Scientist: The target is an Ig-like C2-type domain of human neural cell adhesion molecule L1-like protein: PSVPKFPKEKIDPLEVEEGDPIVLPCNPPKGLPPLHIYWMNIELEHIEQDERVYMSQKGDLYFANVEEKDSRNDYCCFAAFPRLRTIVQKMPMKLT

The starting antibody Fv, with each chain numbered sequentially, is: VH: QVQLQESGPGLVKPSETLSLTCTVSGFSVSNNIWHWVRQAPGKGLEWLGVIWSRGRASYNTPFTSRLTISVDTSKNQFSLKLSSVTAADTAVYYCARQDGSYFDHWGQGTLVTVSS VL: EIVLTQSPDFQSVTPKEKVTITCRASQSVNKYLHWYQQKPDQSPKLLIKHATTLESGIPSRFSGSGSGTDFTLTINSLEAEDAATYYCQQGRRLPYTFGQGTKLEIK

The two are predicted to dock like this:
Amino acid sequence: PSVPKFPKEKIDPLEVEEGDPIVLPCNPPKGLPPLHIYWMNIELEHIEQDERVYMSQKGDLYFANVEEKDSRNDYCCFAAFPRLRTIVQKMPMKLT
Amino acid sequence: QVQLQESGPGLVKPSETLSLTCTVSGFSVSNNIWHWVRQAPGKGLEWLGVIWSRGRASYNTPFTSRLTISVDTSKNQFSLKLSSVTAADTAVYYCARQDGSYFDHWGQGTLVTVSS
Amino acid sequence: EIVLTQSPDFQSVTPKEKVTITCRASQSVNKYLHWYQQKPDQSPKLLIKHATTLESGIPSRFSGSGSGTDFTLTINSLEAEDAATYYCQQGRRLPYTFGQGTKLEIK
Repeated sequence: PSVPKFPKEKIDPLEVEEGDPIVLPCNPPKGLPPLHIYWMNIELEHIEQDERVYMSQKGDLYFANVEEKDSRNDYCCFAAFPRLRTIVQKMPMKLT
Repeated sequence: QVQLQESGPGLVKPSETLSLTCTVSGFSVSNNIWHWVRQAPGKGLEWLGVIWSRGRASYNTPFTSRLTISVDTSKNQFSLKLSSVTAADTAVYYCARQDGSYFDHWGQGTLVTVSS
Repeated sequence: EIVLTQSPDFQSVTPKEKVTITCRASQSVNKYLHWYQQKPDQSPKLLIKHATTLESGIPSRFSGSGSGTDFTLTINSLEAEDAATYYCQQGRRLPYTFGQGTKLEIK
């Protein structure tokens, strides 16, 4: 059976005004459960979560009100499938 | 059934290139995050670098000019090349798999001695 | 670079006693602090992940606590087989770093 994959296509930057909410979608590929989702930048630094910035049950990263410091070009969703012994990474996402 | 196994020459001459391969079983090398870590005799663990998604690699600062990590998908392997070695590079070299931010699987290690 | 300082460097302990090993980070690593056990001539073995979560198959006498900069590994009732060197590792950001190690011997 084929391994789960994210699309290779570049993702357009997500533009948002400071103070507004935004969601960074993960949209993980289909695969054998369980599925563990986590967000890191391309330096493998975990995106810290709190009341303002958090991951939903679906794996999407929510910003309740965007701040200037959230502007980055390297948000990456990782989908881990333990039973398939596989971890796949979505193309980096940019927030401006 | 899951196994990471380091291989390569156990002895390397100073100024030459140390070359090691990690052969992976039970995981796909393409769909995981792989590290090299070393341990000088009697010393602690030192992180060398990582390779993941589409061949992206990152190296610990002292090694950025000398270290290359690469992947061979056809053989399900990833490799380390460390150039211009000295006696200070004598160590047991481990390959390891990252999950989250920790290393859940390690190879058994291979000793590389740098000596004339 | 985030420096991890373990304490003590070495400890000789009597079986059945409680052992505490500390790890202090030079800057916050949040919960991304992990503990490994390494016996002579063996590769490291993951014990505790994310500061407090016991890895599957690890005896319940091992536990971890802490967050931010100060972390503790505890062995509640030491067994002879626990003689080993213990390392903390931060996974907050690259370069990943390890503590200097704490060697435990059994009296």

Colleague: Every structure and every effect on binding here comes from computation rather than experiment.

Scientist: What happens to binding with glycine in place of VH Arg97?

Colleague: It is predicted to get much weaker. This CDR-H3 arginine only grazes target Arg85, Thr86 and Ile87, yet with glycine no reliable binding pose emerges. Such light contacts hardly explain the loss, so the arginine may support the loop's shape.

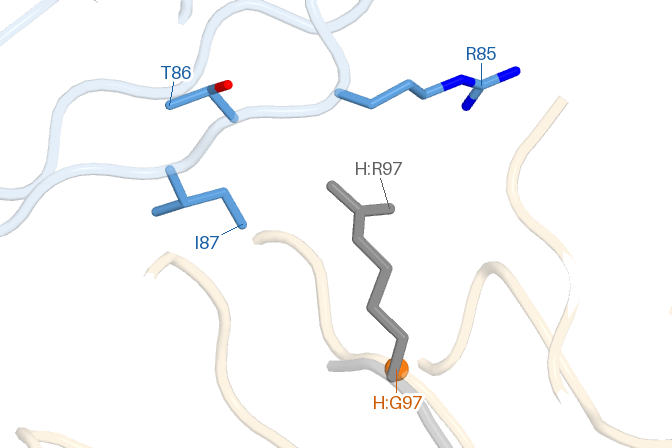
Glycine (orange) in place of VH Arg97 (gray), with target Arg85, Thr86 and Ile87 in blue. Only one of the repeated predictions is pictured each time, with dashes for its possible hydrogen bonds; some don't hold up in repeat predictions, and the text doesn't count them.

Scientist: Is tyrosine in place of VH Trp52 better, worse or the same as the current lead, our starting design?

Colleague: Far worse, by prediction. In CDR-H2, tryptophan rests against target Leu44 and hydrogen-bonds to target Gln89. The tyrosine variant cannot be placed confidently, suggesting that a smaller aromatic ring does not fill the same role.

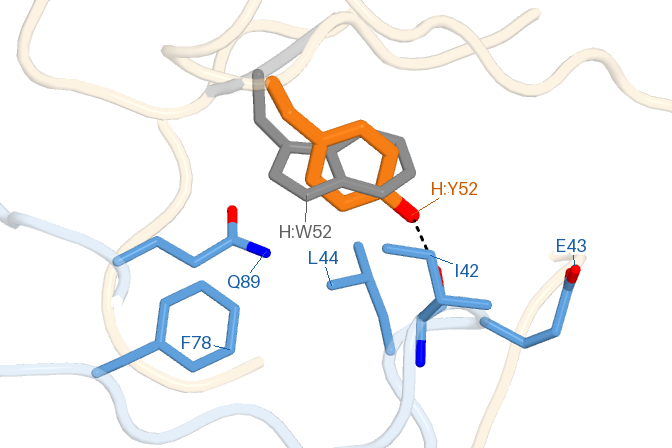
Tyrosine in place of VH Trp52, with target Ile42, Leu44, Phe78 and Gln89.

Scientist: Would one anticipate weaker binding with asparagine in place of VL Tyr32?

Colleague: Yes, weaker binding is expected. The CDR-L1 tyrosine lies against target His46, and the variant's pose is uncertain. A small amide probably cannot replace the broad face that the ring offers the histidine.

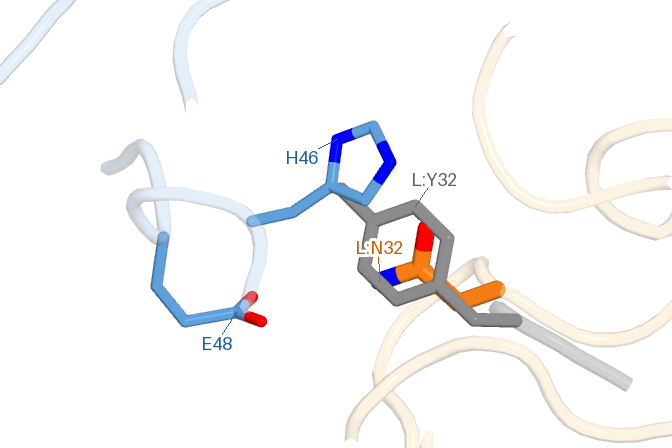
Asparagine in place of VL Tyr32, with target His46 and Glu48.

Scientist: What if we go with leucine in place of VL Asn30?

Colleague: Predicted binding is roughly unchanged, so asparagine stays. Its hydrogen bond from CDR-L1 to target Glu48 gives way to leucine packing against the same residue. That bond appears dispensable.

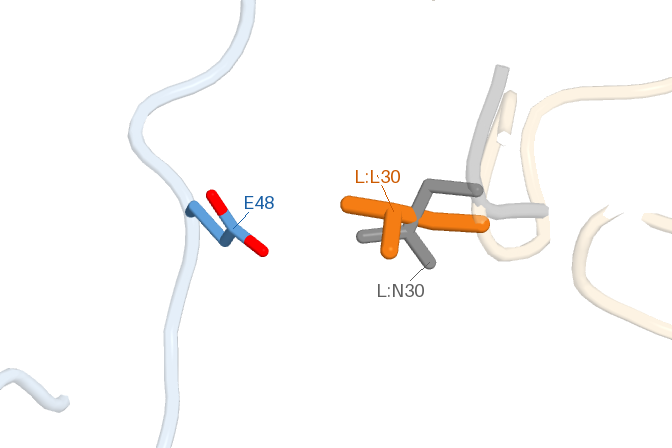
Leucine in place of VL Asn30, with target Glu48.

Scientist: How does tyrosine in place of VH Arg97 compare with the current lead?

Colleague: It is computed to bind far worse. Arginine skims target residues 85 to 87, while tyrosine yields no dependable pose. Since glycine also fares badly, arginine's charge or particular shape may matter more than bulk.

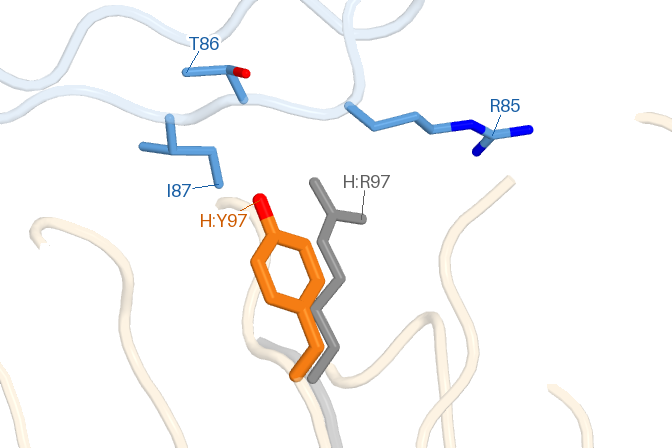
Tyrosine in place of VH Arg97, with target Arg85, Thr86 and Ile87.

Scientist: Should we expect alanine in place of VH Asn31 to weaken binding?

Colleague: No, comparable binding is expected, and the current lead stands. This CDR-H1 position loses its packing against target Thr86 but keeps its backbone hydrogen bond with target Ile87, which needs no particular side chain. Meanwhile, VH Arg56 gains a hydrogen bond to the backbone of target Ile42 and a salt bridge with target Glu43, perhaps compensating.

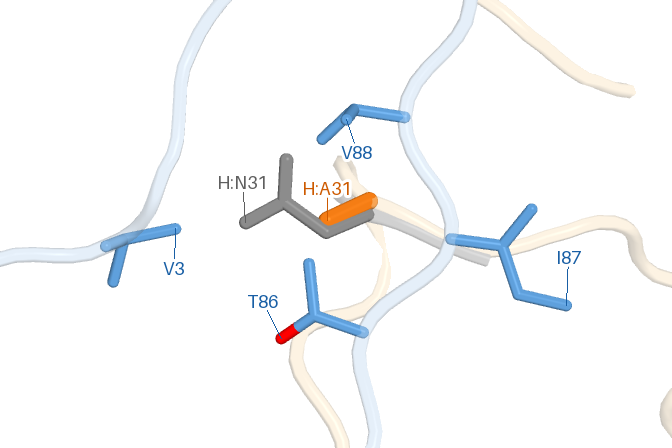
Alanine in place of VH Asn31, with target Thr86, Ile87 and Val88.

Scientist: What happens with histidine in place of VH Trp52, threonine in place of VH Arg56 and lysine in place of VL Leu94?

Colleague: Modelled binding gets weaker. The original residues cover one target loop: tryptophan meets its Leu44, arginine its Ile42, and leucine its Glu43 and Leu44. The variant has no trustworthy pose. Losing nonpolar cover is a plausible cause, but this step cannot single out one mutation.

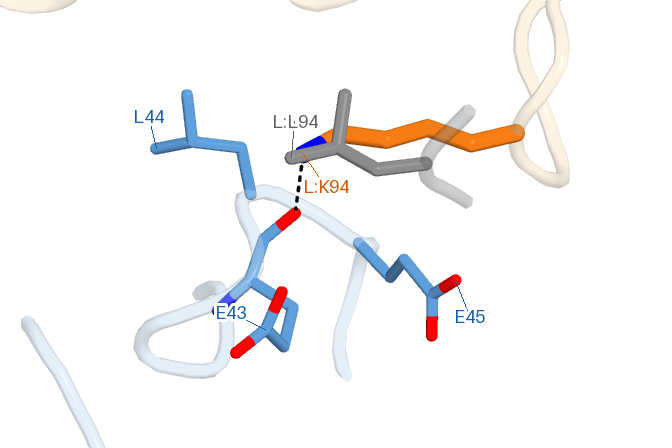
Lysine in place of VL Leu94, with target Glu43, Leu44 and Glu45.

Scientist: Take proline in place of VH Ser28, isoleucine in place of VH Arg54 and leucine in place of VL Arg92. Better, worse or the same?

Colleague: About the same in the prediction, so none is kept. Proline brushes target residues 84 to 86, where serine has no steady contact. Isoleucine loses contact with target Lys8 but removes a positive charge beside it. Leucine gives up salt bridges to target Glu45 and Glu48, though its backbone bonds to that of target His46. Hydrogen bonds from VH Trp52 to target Gln89 and VL Asn30 to target Glu48 also disappear. Relieved repulsion may offset these losses.

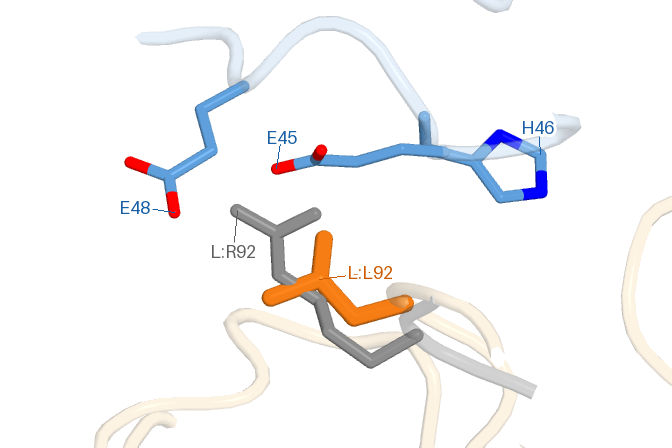
Leucine in place of VL Arg92, with target Glu45, His46 and Glu48.

Scientist: Would one anticipate poorer binding with aspartate in place of VH Phe27?

Colleague: Yes, much poorer binding is predicted. The CDR-H1 ring lies against target Arg85. An acid might in principle pair with that arginine, but no convincing pose emerges, so opposite charge alone seems insufficient.

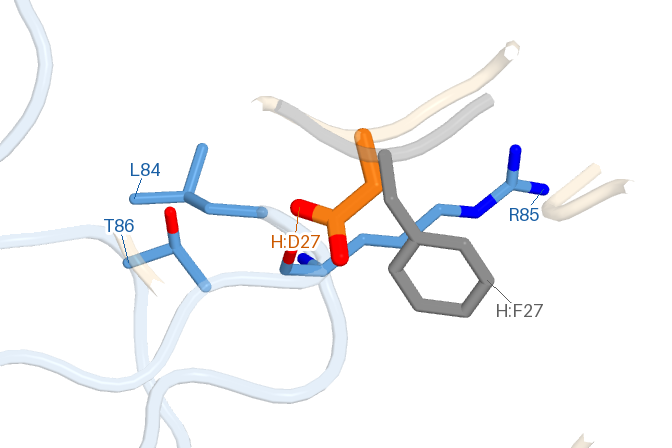
Aspartate in place of VH Phe27, overlaid on the earlier design's pose, with target Leu84, Arg85 and Thr86.

Scientist: What does serine in place of VH Gly100 do to binding?

Colleague: It improves predicted binding, and this becomes the current lead. The CDR-H3 backbone keeps its hydrogen bond to target Tyr38, while serine adds packing against that ring and a hydrogen bond to target His46. A small hydroxyl side chain seems to suit the space by these polar rings. Elsewhere, VH Asp99 gains a hydrogen bond to target Tyr38 and VH Ile33 meets target Leu44, although VH Trp52 loses its bond to target Gln89.

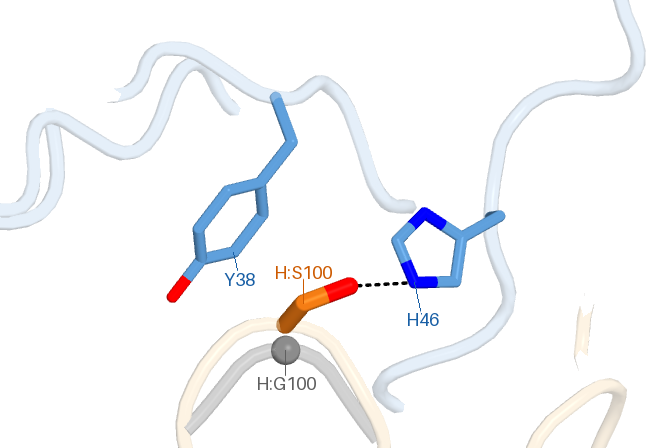
Serine in place of VH Gly100, with target Tyr38 and His46.

Scientist: In VH, is glutamate in place of Phe27, with leucine in place of Trp52 and isoleucine in place of Gln98, better, worse or the same?

Colleague: Far worse, as modelled. In the current lead, phenylalanine contacts target Arg85, tryptophan contacts target Leu44, and glutamine lightly touches target Met40, Leu44 and Ile87. The variant cannot be positioned reliably. Losing tryptophan is a suspect, given the tyrosine result, but is not isolated here.

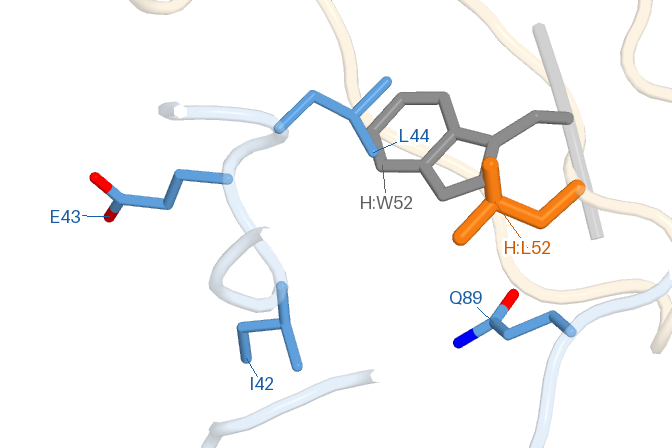
Leucine in place of VH Trp52, with target Ile42, Leu44 and Gln89.

Scientist: Would glutamate in place of VH Phe27, alone, be expected to weaken binding?

Colleague: No, comparable binding is expected, and phenylalanine stays. Glutamate only grazes target Arg85 and Thr86. VH Asn31 and Asn32 lose their hydrogen bonds to the target backbone, while VH Trp52 gains possibly compensating packing against target Ile42, Cys76 and Phe78. So glutamate alone does not explain the previous step. Its extra length may be why it fares differently from aspartate, but that variant also lacks VH Ser100.

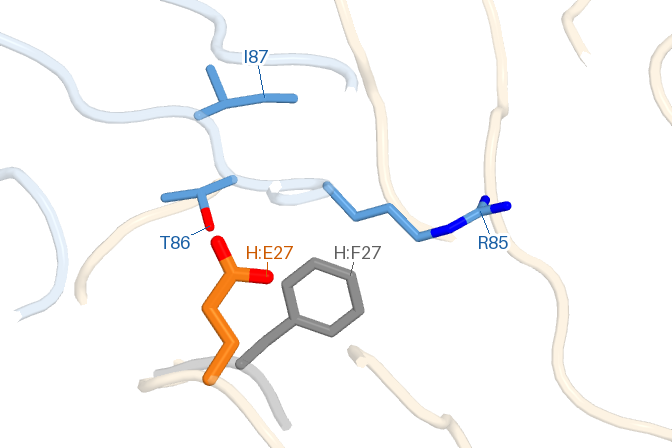
Glutamate in place of VH Phe27, with the old binder overlaid on the new pose beside target Arg85, Thr86 and Ile87.

Scientist: What happens with leucine in place of VH Ile33?

Colleague: Nothing much by prediction, so the current lead stands. Both side chains reach from CDR-H1 to target Leu44, and leucine also meets target Phe78. VH Asn32 switches its hydrogen bond from the backbone of target Arg85 to that of Ile87, and VH Trp52 adds packing against target Ile42 and Gln89. The extra contacts bring no clear gain.

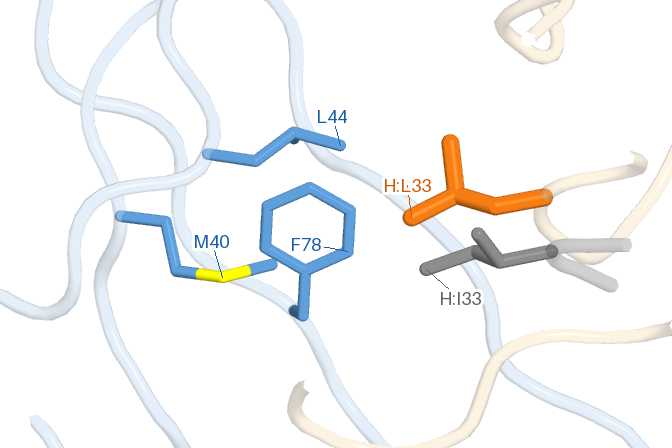
Leucine in place of VH Ile33, with target Met40, Leu44 and Phe78.

Scientist: Is glutamate in place of VH Ser53 better, worse or the same?

Colleague: Better in predicted binding, and it joins the current lead. The CDR-H2 serine scarcely reaches target Gln89, whereas glutamate packs against it, so length probably helps. VL Arg92 also gains a salt bridge with target Glu45.

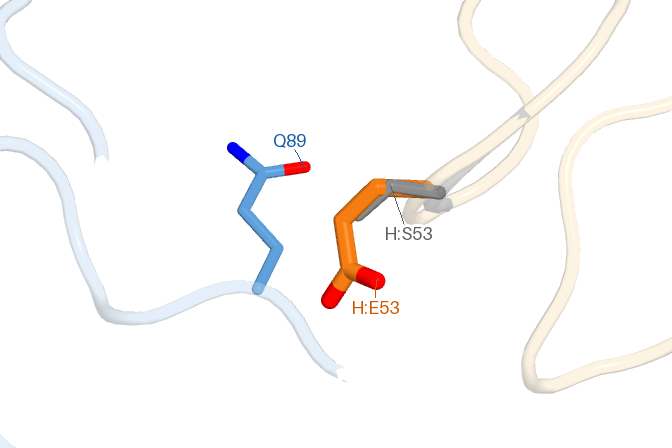
Glutamate in place of VH Ser53, with target Gln89.

Scientist: Would one anticipate weaker binding with glutamine in place of Phe27, aspartate in place of Asn32 and phenylalanine in place of Ile33, all in VH?

Colleague: Yes, far weaker binding is predicted. Glutamine keeps little of the ring's contact with target Arg85, and aspartate trades a hydrogen bond to that residue's backbone for a salt bridge. Phenylalanine extends from target Leu44 to Phe78 and Ile87. However, the pose shifts, parting VH Val2 from target Arg85 and VH Val50 from target Leu44. VH Glu53 moves its packing from target Gln89 to Val88, although it and VH Trp52 gain hydrogen bonds to target Gln89. The new contacts may come at the expense of overall fit, with no single mutation clearly responsible.

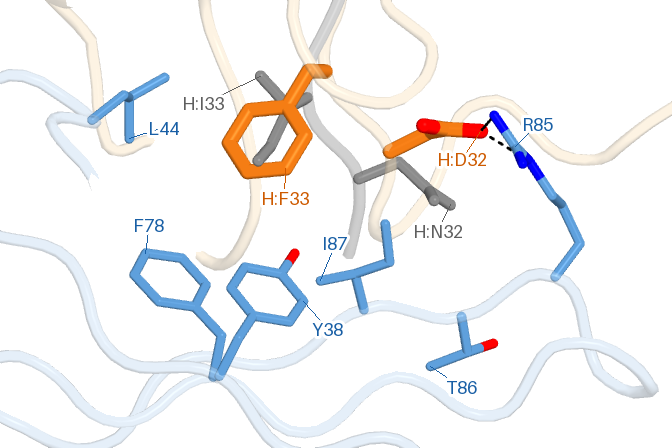
Phenylalanine in place of VH Ile33 and aspartate in place of VH Asn32, with target Leu44, Phe78, Arg85 and Ile87.

Scientist: What if we go with aspartate in place of VH Asn31, phenylalanine in place of VH Trp52 and lysine in place of VL Arg93?

Colleague: Computed binding gets much weaker. The original residues supply, respectively, a backbone hydrogen bond with target Ile87, packing against target Leu44 and a salt bridge with target Glu45. Each mutation looks conservative, yet together they leave the pose unresolved. That fits a need for tryptophan without proving it.

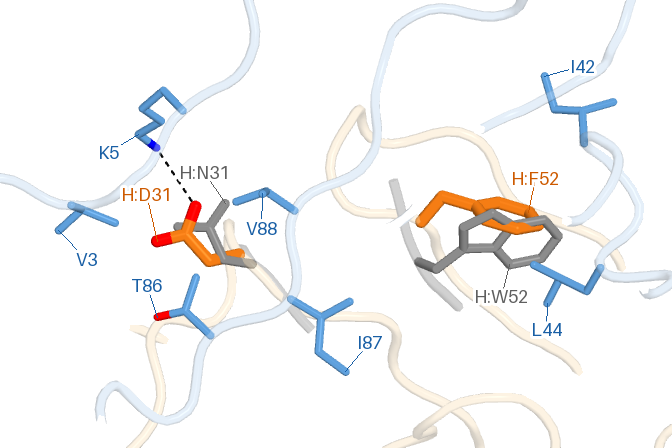
Aspartate in place of VH Asn31 and phenylalanine in place of VH Trp52, with target Ile42, Leu44, Thr86 and Ile87.

Scientist: In VH, how does glycine in place of Ser30, with alanine in place of Asn31 and leucine in place of Ile33, compare with the current lead?

Colleague: It is predicted to bind better, and all three are kept. Position 30 has no steady target contact before or after. Alanine only brushes target residues 86 to 88, and backbone pairing with target Ile87 passes from position 31 to VH Asn32. Leucine reaches beyond target Leu44 to Phe78 and Ile87. VH Trp52 gains packing against target Ile42, while VH Ser100 loses its packing against target Tyr38. Alanine and leucine are each neutral alone in earlier leads, so glycine's flexibility may help the loop settle, but credit belongs to the combination.

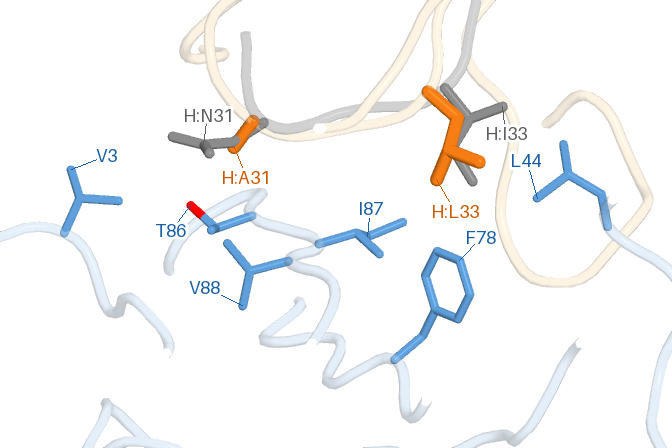
Alanine in place of VH Asn31 and leucine in place of VH Ile33, with target Leu44, Phe78, Thr86 and Ile87.

Scientist: Which design is best overall?

Colleague: That one, carrying VH Gly30, Ala31, Leu33, Glu53 and Ser100. It is predicted to bind far better than the start, with moderate confidence in the modelled interface. Its sequence is: VH: QVQLQESGPGLVKPSETLSLTCTVSGFSVGANLWHWVRQAPGKGLEWLGVIWERGRASYNTPFTSRLTISVDTSKNQFSLKLSSVTAADTAVYYCARQDSSYFDHWGQGTLVTVSS VL: EIVLTQSPDFQSVTPKEKVTITCRASQSVNKYLHWYQQKPDQSPKLLIKHATTLESGIPSRFSGSGSGTDFTLTINSLEAEDAATYYCQQGRRLPYTFGQGTKLEIK

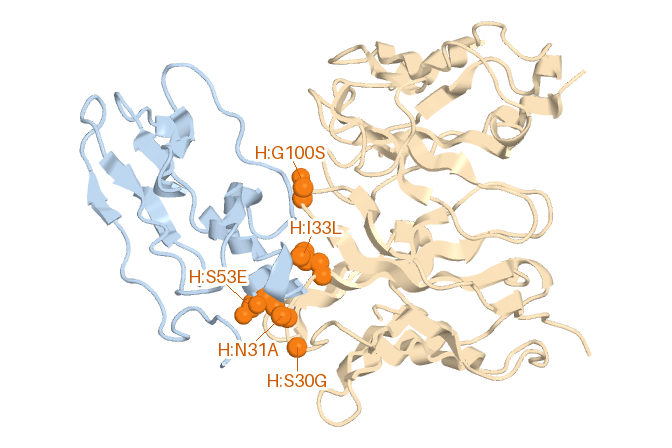
The whole final complex, with the target pale blue, the binder pale orange and side chains that differ from the start as orange spheres.

Scientist: What does this target want from a binder?

Colleague: The predictions favor nonpolar cover over target Ile42, Leu44, Phe78 and Ile87, supplied by VH Trp52 and the aliphatic VH Leu33, VH Val50 and VL Leu94. Around that patch, they favor a small polar side chain at VH 100 by target Tyr38 and His46, and glutamate at VH 53, which meets target Gln89 and, in the final model, forms a salt bridge with target Lys8. VH Asn32 hydrogen-bonds to the backbone of target Arg85 and Ile87, while VL Arg92 and Arg93 pair with target Glu48 and Glu45, though the former appears replaceable in combination.

They also favor keeping VH Trp52, VH Arg97 and VL Tyr32, since every variant replacing one fares worse. They argue against aspartate at VH 27, where phenylalanine or glutamate is tolerated, and against combinations that add local contacts while shifting the whole pose.